The target is a serine kinase from Eubacteriales, or possibly one domain of it: MVEKTVLLGKISDVKEFVKTVSEYGCDVDLISGKYIVDAKSIMGIFSLDLSKPILMRADCAEGDPLLADIDKFIFTAD

The starting binder is an antibody Fv: VH: QVQLQQSGTELVMPGASVKMSCKASGYTSTKVFFHWVKQRPGQGLEWIGSIFLANGLTSHNEKFKGKATLTVDESSSTAYMQLSSLTSEDSAVYFCSRSEDEDFAMDYWGQGTSVTVSS VL: DIVLTQSPAILSVSPGERVSFSCRASQNVGDHLHWYQQRTNESPRLIIKYTSTLESGIPSRFSGSGSGTDFTLSINSVESEDIADYYCQQGLSDPETFGGGTKLELK

Computed backbone of the complex, before any changes:
């Protein structure tokens, strides 16, 4: 189980994120407050508050290629 | 049944701006995308940009960035497009459409707004 | 950008004939390819989504097939009301794109 914070600030970011995540078999969730949505569901993601960074949980290993492929969306405050 | 009603024909001078509207009526969810599509006379279809009704999140064709500004009014289920610095190349019919699915299939279309920029 | 190339530009047929429209994508779009009909002086109308799913109210003479980069729209017995321009479209990757269209006309 890997946790990251992602920022999806425009429609094209969400499209690309979902497309990328969907190429992998591991379960990926996005969590915003009490809402948990499947990261492979584009309409579910659009129901979240996308103006701020979103917690991502992936049921995959720390070195999974998925994490490298979504690196552009990963938000790090520092 | 969903209907998209677009604002009327625009006849304008070069350099002006126009703001057109697209109002969804019938049964409408706020979890919808509005799309704007340009068609010049005798030409094909060109995507301008999209906007999500519920939160105003946008995407633009780079070709139209700076030309087209997209907004929505969620309470009235209305999408707007403003075209700025108009030239004769902007003379076209502008369609709005909507989608709800993940592959952005445009299942309802407005009747089109004709824009003519005088020479 | 994903370029959609439609061929031929014009199809001329007699009523009752079978016709096929080709759409080729410059990149793999899976099955995320949609078809629209546009009659003269009308708005486009979605007829098939996801390559092969017929929209409600569209006659069963219309069908779609293909995958990846090579897609076909077919009408198994053309009627006069089918005279229109036909466009393929993808929204999987931005910018969203349409093919250049194929005009169907009667001989």
């Amino acid at each position: 189980m890997v946790e990251k914070t992602v920022l999806l600030g425009k429609i094209s970011d969400v499209k690309e994120f979902v497309k990328t995540v969907s190429e992998y078999g591991c379960d990926v969730d996005l969590i915003s407050g009490k809402y948990i949505v499947d990261a492979k569901s584009i309409m579910g993601i659009f129901s979240l508050d996308l103006s701020k960074p979103i917690l991502m949980r992936a049921d995959c290993a720390e070195g999974d290629p998925l994490l490298a492929d979504i690196d552009k969306f990963i938000f790090t405050a520092d | 049944q969903v209907q998209l009603q677009q604002s009327g024909t625009e006849l304008v001078m070069p350099g002006a701006s126009v703001k057109m509207s697209c109002k969804a009526s019938g049964y409408t969810s706020t979890k919808v995308f509005f799309h704007w599509v340009k068609q010049r006379p005798g030409q094909g279809l060109e995507w301008i940009g999209s906007i999500f009704l519920a939160n105003g999140l946008t995407s633009h064709n780079e070709k139209f960035k700076g030309k087209a500004t997209l907004t929505v009014d969620e309470s009235s289920s209305t999408a707007y497009m403003q075209l700025s610095s108009l030239t004769s190349e902007d003379s076209a019919v502008y369609f709005c459409s909507r989608s709800e699915d993940e592959d952005f299939a445009m299942d309802y279309w407005g009747q089109g707004t004709s824009v003519t920029v005088s020479s | 950008d994903i370029v959609l190339t439609q061929s031929p530009a014009i199809l001329s047929v007699s009523p009752g004939e079978r016709v096929s429209f080709s759409c080729r994508a410059s990149q793999n779009v899976g099955d995320h390819l949609h078809w629209y009909q546009q009659r003269t002086n009308e708005s486009p109308r979605l007829i098939i989504k996801y390559t092969s799913t017929l929209e409600s109210g569209i006659p069963s003479r219309f069908s779609g097939s293909g995958s990846g980069t090579d897609f076909t729209l077919s009408i198994n017995s053309v009627e006069s009301e089918d005279i229109a321009d036909y466009y393929c479209q993808q929204g999987l990757s931005d910018p969203e794109t349409f093919g250049g269209g194929t005009k169907l006309e009667l001989k």

Binder residues are marked HC (heavy chain) or LC (light chain), unmarked residues are the target's, and numbering is sequential along each chain. The site combines a hydrophobic surface (Ile11, Ile42, Met43, Phe46) with the polar helix residues Ser12 and Lys15 and a loop bearing Gly9 and Lys10. All structures and binding effects are computational predictions, not measurements.

## Design 1

Taken on its own, HC F52L in CDR-H2 is predicted to be binding-neutral. HC Phe52 rests against Met43 and Phe46, whereas leucine only grazes Ile11 and Phe46. The ring therefore seems dispensable, at least when its replacement is hydrophobic. The parent sequence is kept.

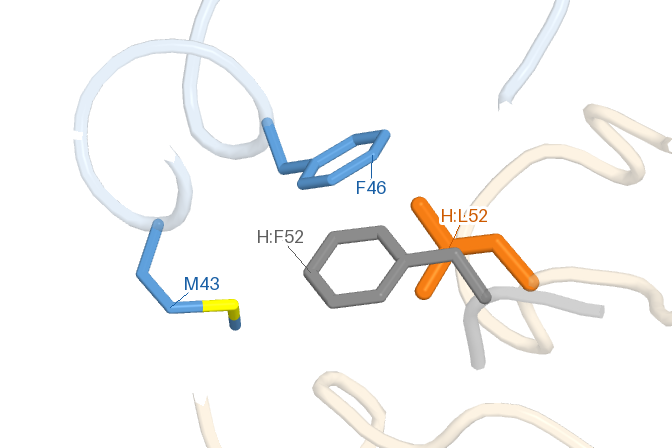
HC F52L, with the old side chain in gray, the new in orange, and target Met43 and Phe46 in blue. In every panel, a dashed line is a polar contact in that particular model; the text goes by what most predictions agree on, which may be fewer bonds.

## Design 2

The HC F33Y, HC L57Y form is predicted to grip the target far less tightly and is dropped. In the parent sequence, HC Phe33 (CDR-H1) and HC Leu57 (CDR-H2) both contact Ile11 and Phe46. Hydroxyl groups could be costly to bury there, but the variant cannot be placed reliably, so the cause is uncertain.

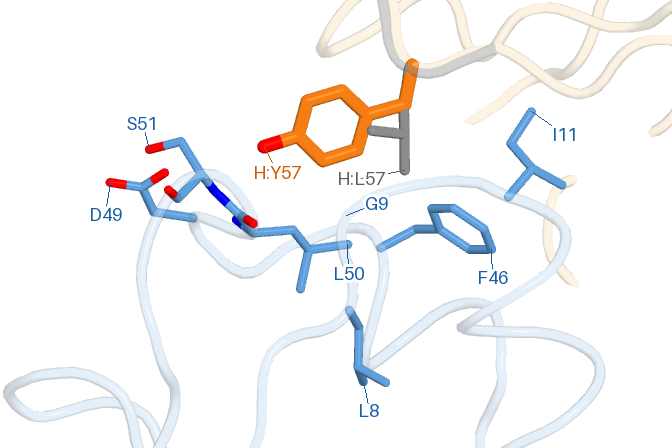
HC L57Y overlaid on the parent pose, near target Gly9, Ile11, Phe46 and Leu50.

## Design 3

With HC S50Y and LC G91R, the modelled binder falls far short of the parent sequence, which stays. Originally, HC Ser50 brushes Ile11 and the LC Gly91 backbone hydrogen-bonds to Lys15. No dependable pose emerges for the variant; crowding by tyrosine and repulsion between arginine and Lys15 are only possibilities.

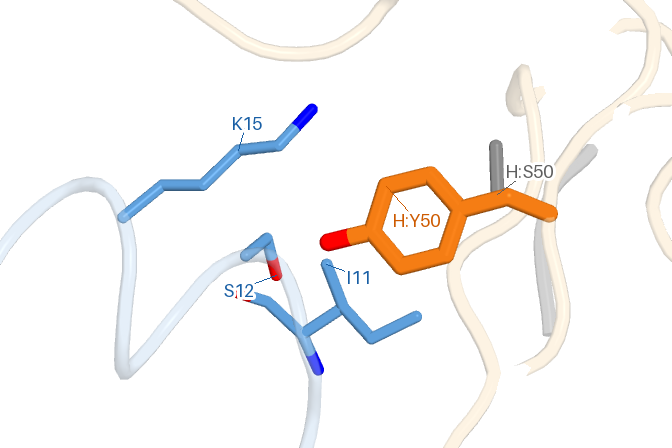
HC S50Y overlaid on the parent pose, near target Ile11, Ser12 and Lys15.

## Design 4

Together, HC L57Y and LC E96Y leave predicted binding about the same and are not adopted. HC Tyr57 hydrogen-bonds to the Gly9 and Ile11 backbone and reaches Leu50, while LC Tyr96 replaces a salt bridge to Lys15 with a hydrogen bond. HC Thr58 loses its backbone bond to Ile11, and HC Phe104 its packing against Lys15 and Ile42. Gains and losses may cancel.

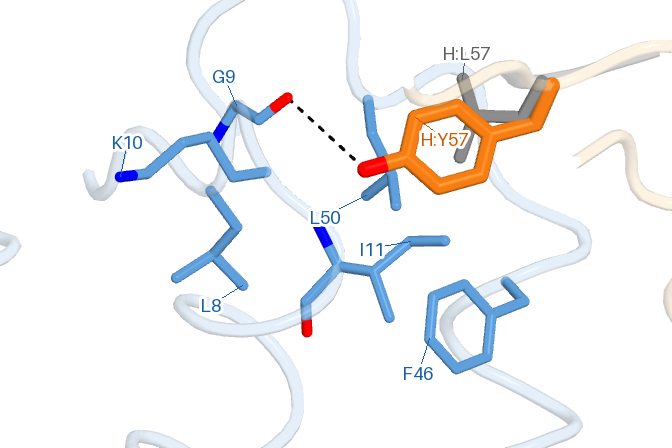
HC L57Y near target Gly9, Ile11, Phe46 and Leu50, with the old binder overlaid on the new pose.

## Design 5

The LC G91T form is predicted to grip more tightly and becomes the parent sequence. This CDR-L3 residue keeps its backbone hydrogen bond to Lys15, and neighboring LC Leu92 now lies against Lys19. Threonine restricts the backbone more than glycine does, which may steady the loop against the target helix.

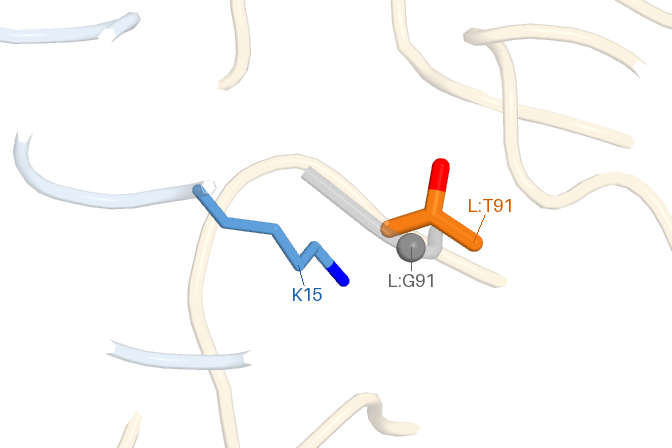
LC G91T beside target Lys15.

## Design 6

With HC K31T and HC F52D, the modelled binder greatly underperforms the parent sequence and is discarded. HC residue 31 remains peripheral, but HC Asp52 gives up the ring's packing against Met43 and Phe46. HC Phe33 also loses Met43, and HC Leu57 loses Phe46. Since leucine is tolerated at HC position 52, a charge beside this hydrophobic surface is a plausible cause, though not an isolated one.

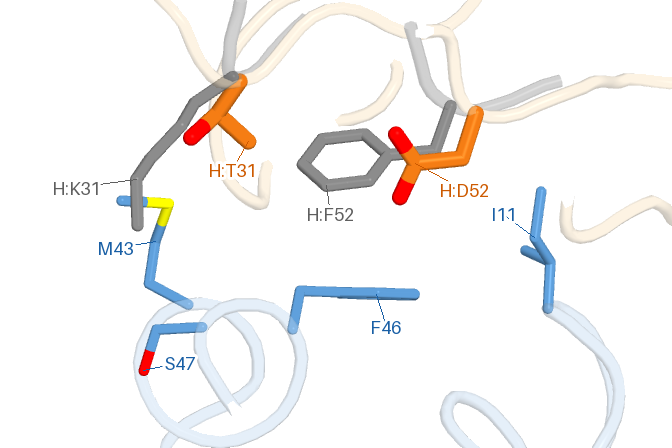
HC F52D and HC K31T near target Ile11, Met43, Phe46 and Ser47.

## Design 7

As a pair, HC I51M and HC S59I in CDR-H2 are predicted to disfavor binding strongly, and neither is kept. In the parent sequence, HC Ser59 sits against Ile11, which HC Ile51 scarcely reaches. A branched side chain may not fit in place of serine, but there is no trustworthy pose to show this.

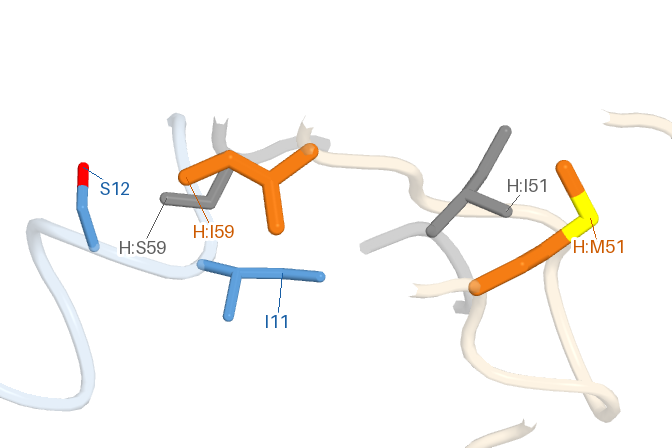
HC S59I and HC I51M near target Ile11 and Ser12.

## Design 8

The HC S59N, HC E102T form has a much weaker predicted grip and is set aside. HC Asn59 keeps Ile11 and adds Ser12, while HC Thr102 in CDR-H3 contacts Ile42 and Met43 as glutamate does. LC Asp94 loses its packing against Ser12 and Lys15, suggesting that the larger asparagine may displace it.

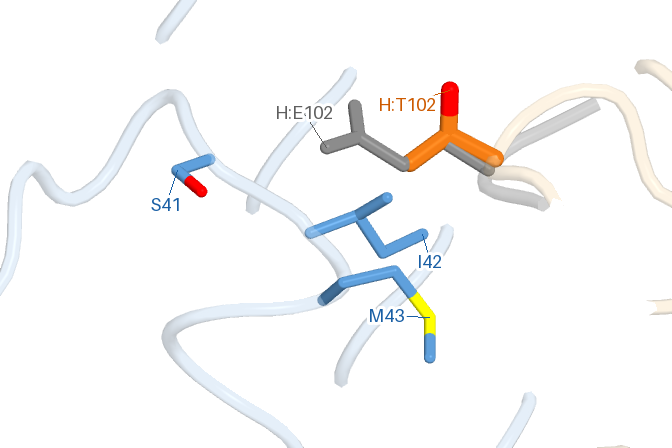
HC E102T beside target Ser41, Ile42 and Met43.

## Design 9

With HC F104W in CDR-H3, the modelled binder underperforms the parent sequence, so phenylalanine stays. Both rings contact Ile11, Lys15 and Ile42, leaving the loss unexplained. The bulkier indole may simply fit less well.

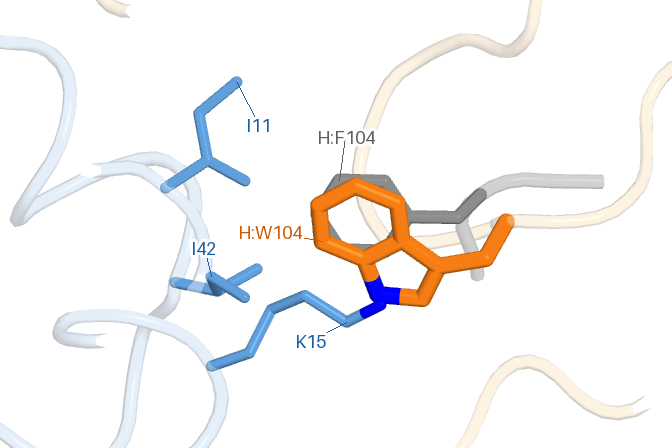
HC F104W among target Ile11, Lys15 and Ile42.

## Design 10

Together, HC L57I and HC T58D are predicted to favor binding, and both are carried forward. HC Ile57 retains Gly9, Ile11 and Phe46 and adds Lys10 and Leu50. HC Asp58 preserves the backbone bond to Ile11 and forms a salt bridge with Lys10, while HC Ser59 gains a hydrogen bond to Ser12. Broader packing and charge pairing could each contribute.

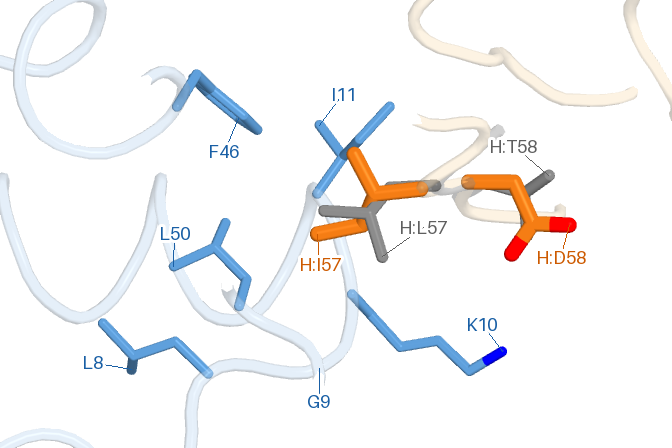
HC L57I and HC T58D near target Gly9, Lys10, Ile11, Phe46 and Leu50.

## Design 11

The HC D58Y, HC E102Y form is expected to grip less tightly and is not retained. HC Tyr58 keeps the backbone bond to Ile11 but forfeits the Lys10 salt bridge, and HC residue 102 shifts from Ile42 to Met43. Removing two acidic groups may suit this lysine-bearing site poorly.

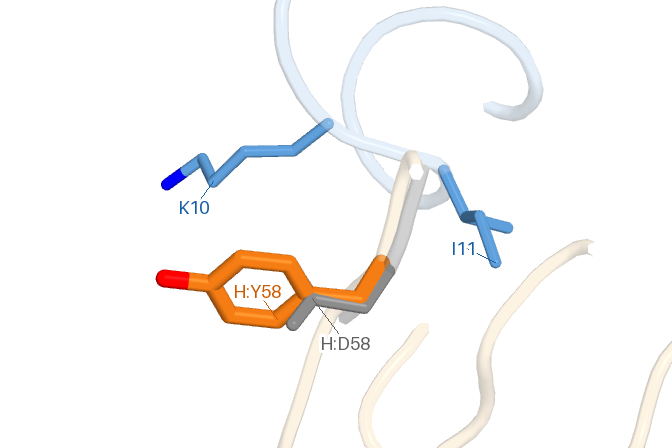
HC D58Y beside target Lys10 and Ile11.

## Design 12

With HC K31M and HC E102V, the modelled binder trails the parent sequence, which stands. HC Met31 contacts Met43, Phe46 and Ser47, where lysine only skims Met43, and HC Val102 adds Met43 to the Ile42 contact. However, HC Phe52 loses Met43, and HC Ile57 loses Gly9 and Lys10. The new packing may not repay these losses or the missing carboxylate.

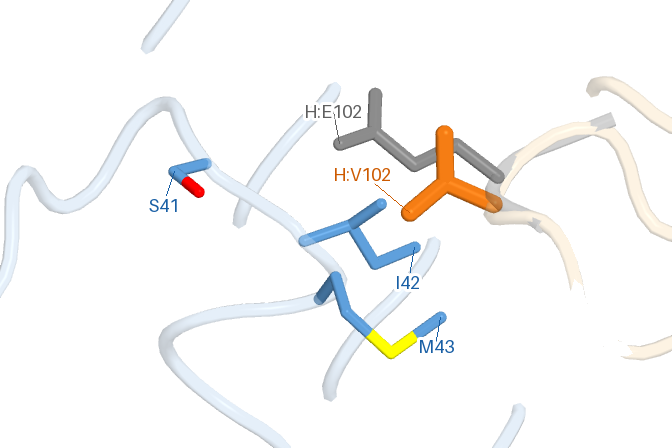
HC E102V beside target Ser41, Ile42 and Met43.

## Design 13

In combination, HC D101N and LC T91L are predicted to disfavor binding sharply and are rejected. HC residue 101 still grazes Met43, and LC residue 91 keeps its backbone bond to Lys15, but LC Asp94 no longer packs against that lysine. Leucine may crowd CDR-L3, although the contacts hardly explain so large a drop.

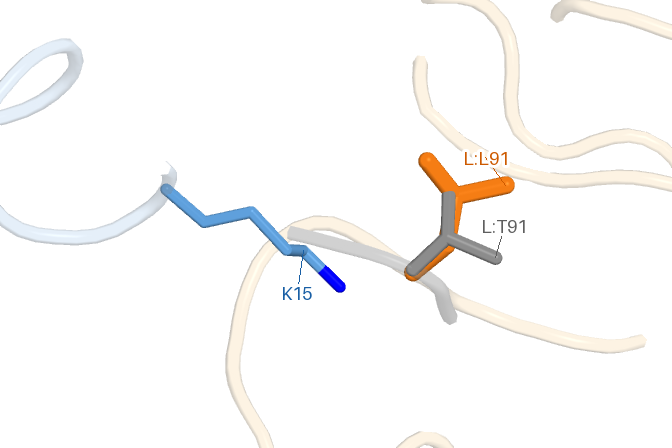
LC T91L beside target Lys15.

## Design 14

The HC I57Y form is computed to grip far less tightly, so isoleucine remains. Tyrosine keeps Phe46 and Leu50 but loses Gly9, Lys10 and Ile11, and the bond from HC Ser59 to Ser12 disappears. In design 4, tyrosine makes hydrogen bonds to the target backbone and is tolerated, so its fit probably depends on the surrounding sequence.

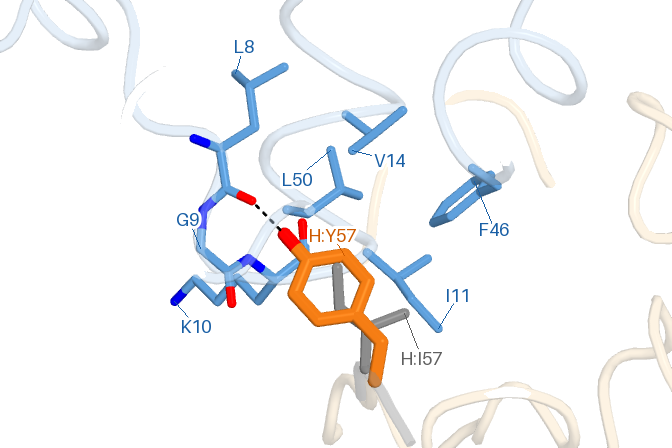
HC I57Y near target Gly9, Lys10, Ile11, Phe46 and Leu50.

## Design 15

With HC K31M and HC E100V, the modelled binder outperforms the parent sequence and replaces it. HC Met31 trades lysine's glancing Met43 contact for packing against Phe46 and Ser47. HC Val100, like glutamate, hardly reaches Met43, and HC Ser59 gains a bond to the Ile11 backbone. Design 12 shares the methionine, so the accompanying substitution seems to matter, but neither substitution is tested alone.

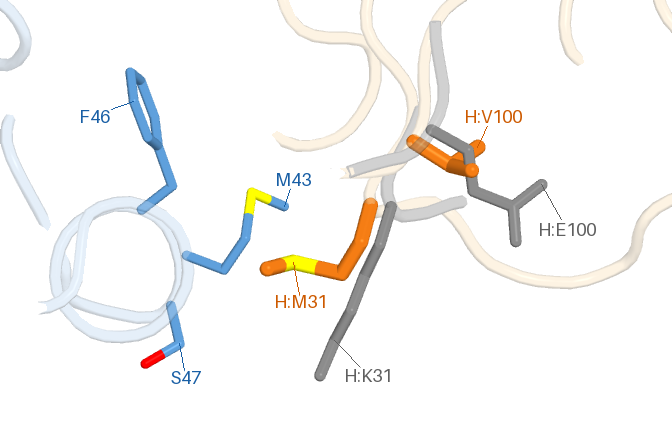
HC K31M and HC E100V near target Met43, Phe46 and Ser47.

## Design 16

Taken together, HC N55T and LC S93L are predicted to favor binding and join the parent sequence. HC residue 55 loses a marginal contact with Leu48. LC Leu93 lies against Glu16 and Lys19, where serine only brushes Lys19, and LC Asp94 gains a bond to the Ser12 backbone. Leucine may help by covering the aliphatic stems of these charged residues, though its share is unresolved.

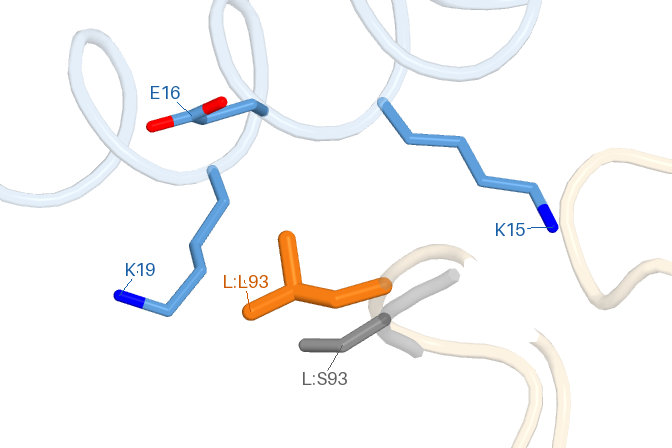
LC S93L beside target Lys15, Glu16 and Lys19.

## Design 17

The HC F33Q form has a far weaker predicted grip and is dropped. Phenylalanine spans Ile11, Met43 and Phe46, whereas glutamine merely grazes Ile11. HC Ile57 also loses Phe46, HC Glu102 loses Ile42 and HC Phe104 loses Ile11, suggesting that the ring organizes the hydrophobic core.

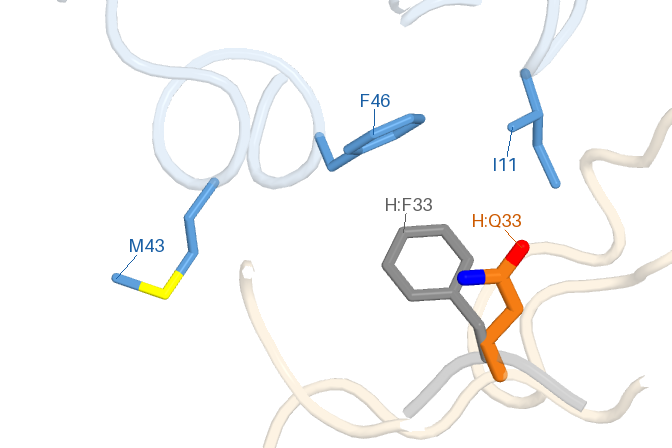
HC F33Q near target Ile11, Met43 and Phe46.

## Final design and target preferences

Design 16 is the best overall, with far better predicted binding than the start. It carries HC K31M, N55T, L57I, T58D and E100V, plus LC G91T and S93L: VH: QVQLQQSGTELVMPGASVKMSCKASGYTSTMVFFHWVKQRPGQGLEWIGSIFLATGIDSHNEKFKGKATLTVDESSSTAYMQLSSLTSEDSAVYFCSRSVDEDFAMDYWGQGTSVTVSS VL: DIVLTQSPAILSVSPGERVSFSCRASQNVGDHLHWYQQRTNESPRLIIKYTSTLESGIPSRFSGSGSGTDFTLSINSVESEDIADYYCQQTLLDPETFGGGTKLELK

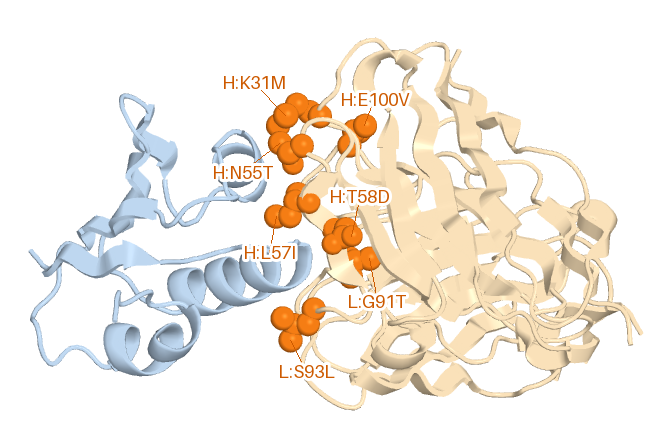
The final complex, with the target pale blue, the binder pale orange and substituted side chains as orange spheres.

The predictions favor a hydrophobic cover over Ile11, Ile42, Met43 and Phe46, built from HC Phe33, HC Ile57 and HC Phe104, with phenylalanine or leucine at HC position 52. Beside it, they favor a small HC Ser59 and an acidic HC Asp58 whose backbone bonds to Ile11. The Lys10 salt bridge is absent from the final model, where HC Lys65 brings a like charge close.

Around Lys15, the favored arrangement is two carboxylates, LC Asp94 and LC Glu96, plus the backbone of LC Thr91. Nonpolar HC Met31 and LC Leu93 extend the rim, though each arrives with a second substitution.

The predictions disfavor glutamine at HC position 33, tryptophan at HC 104 and tyrosine in place of HC Ile57. Paired substitutions argue more tentatively against charge at HC 52, larger residues at HC 59, long side chains at LC 91 and replacing HC Glu102.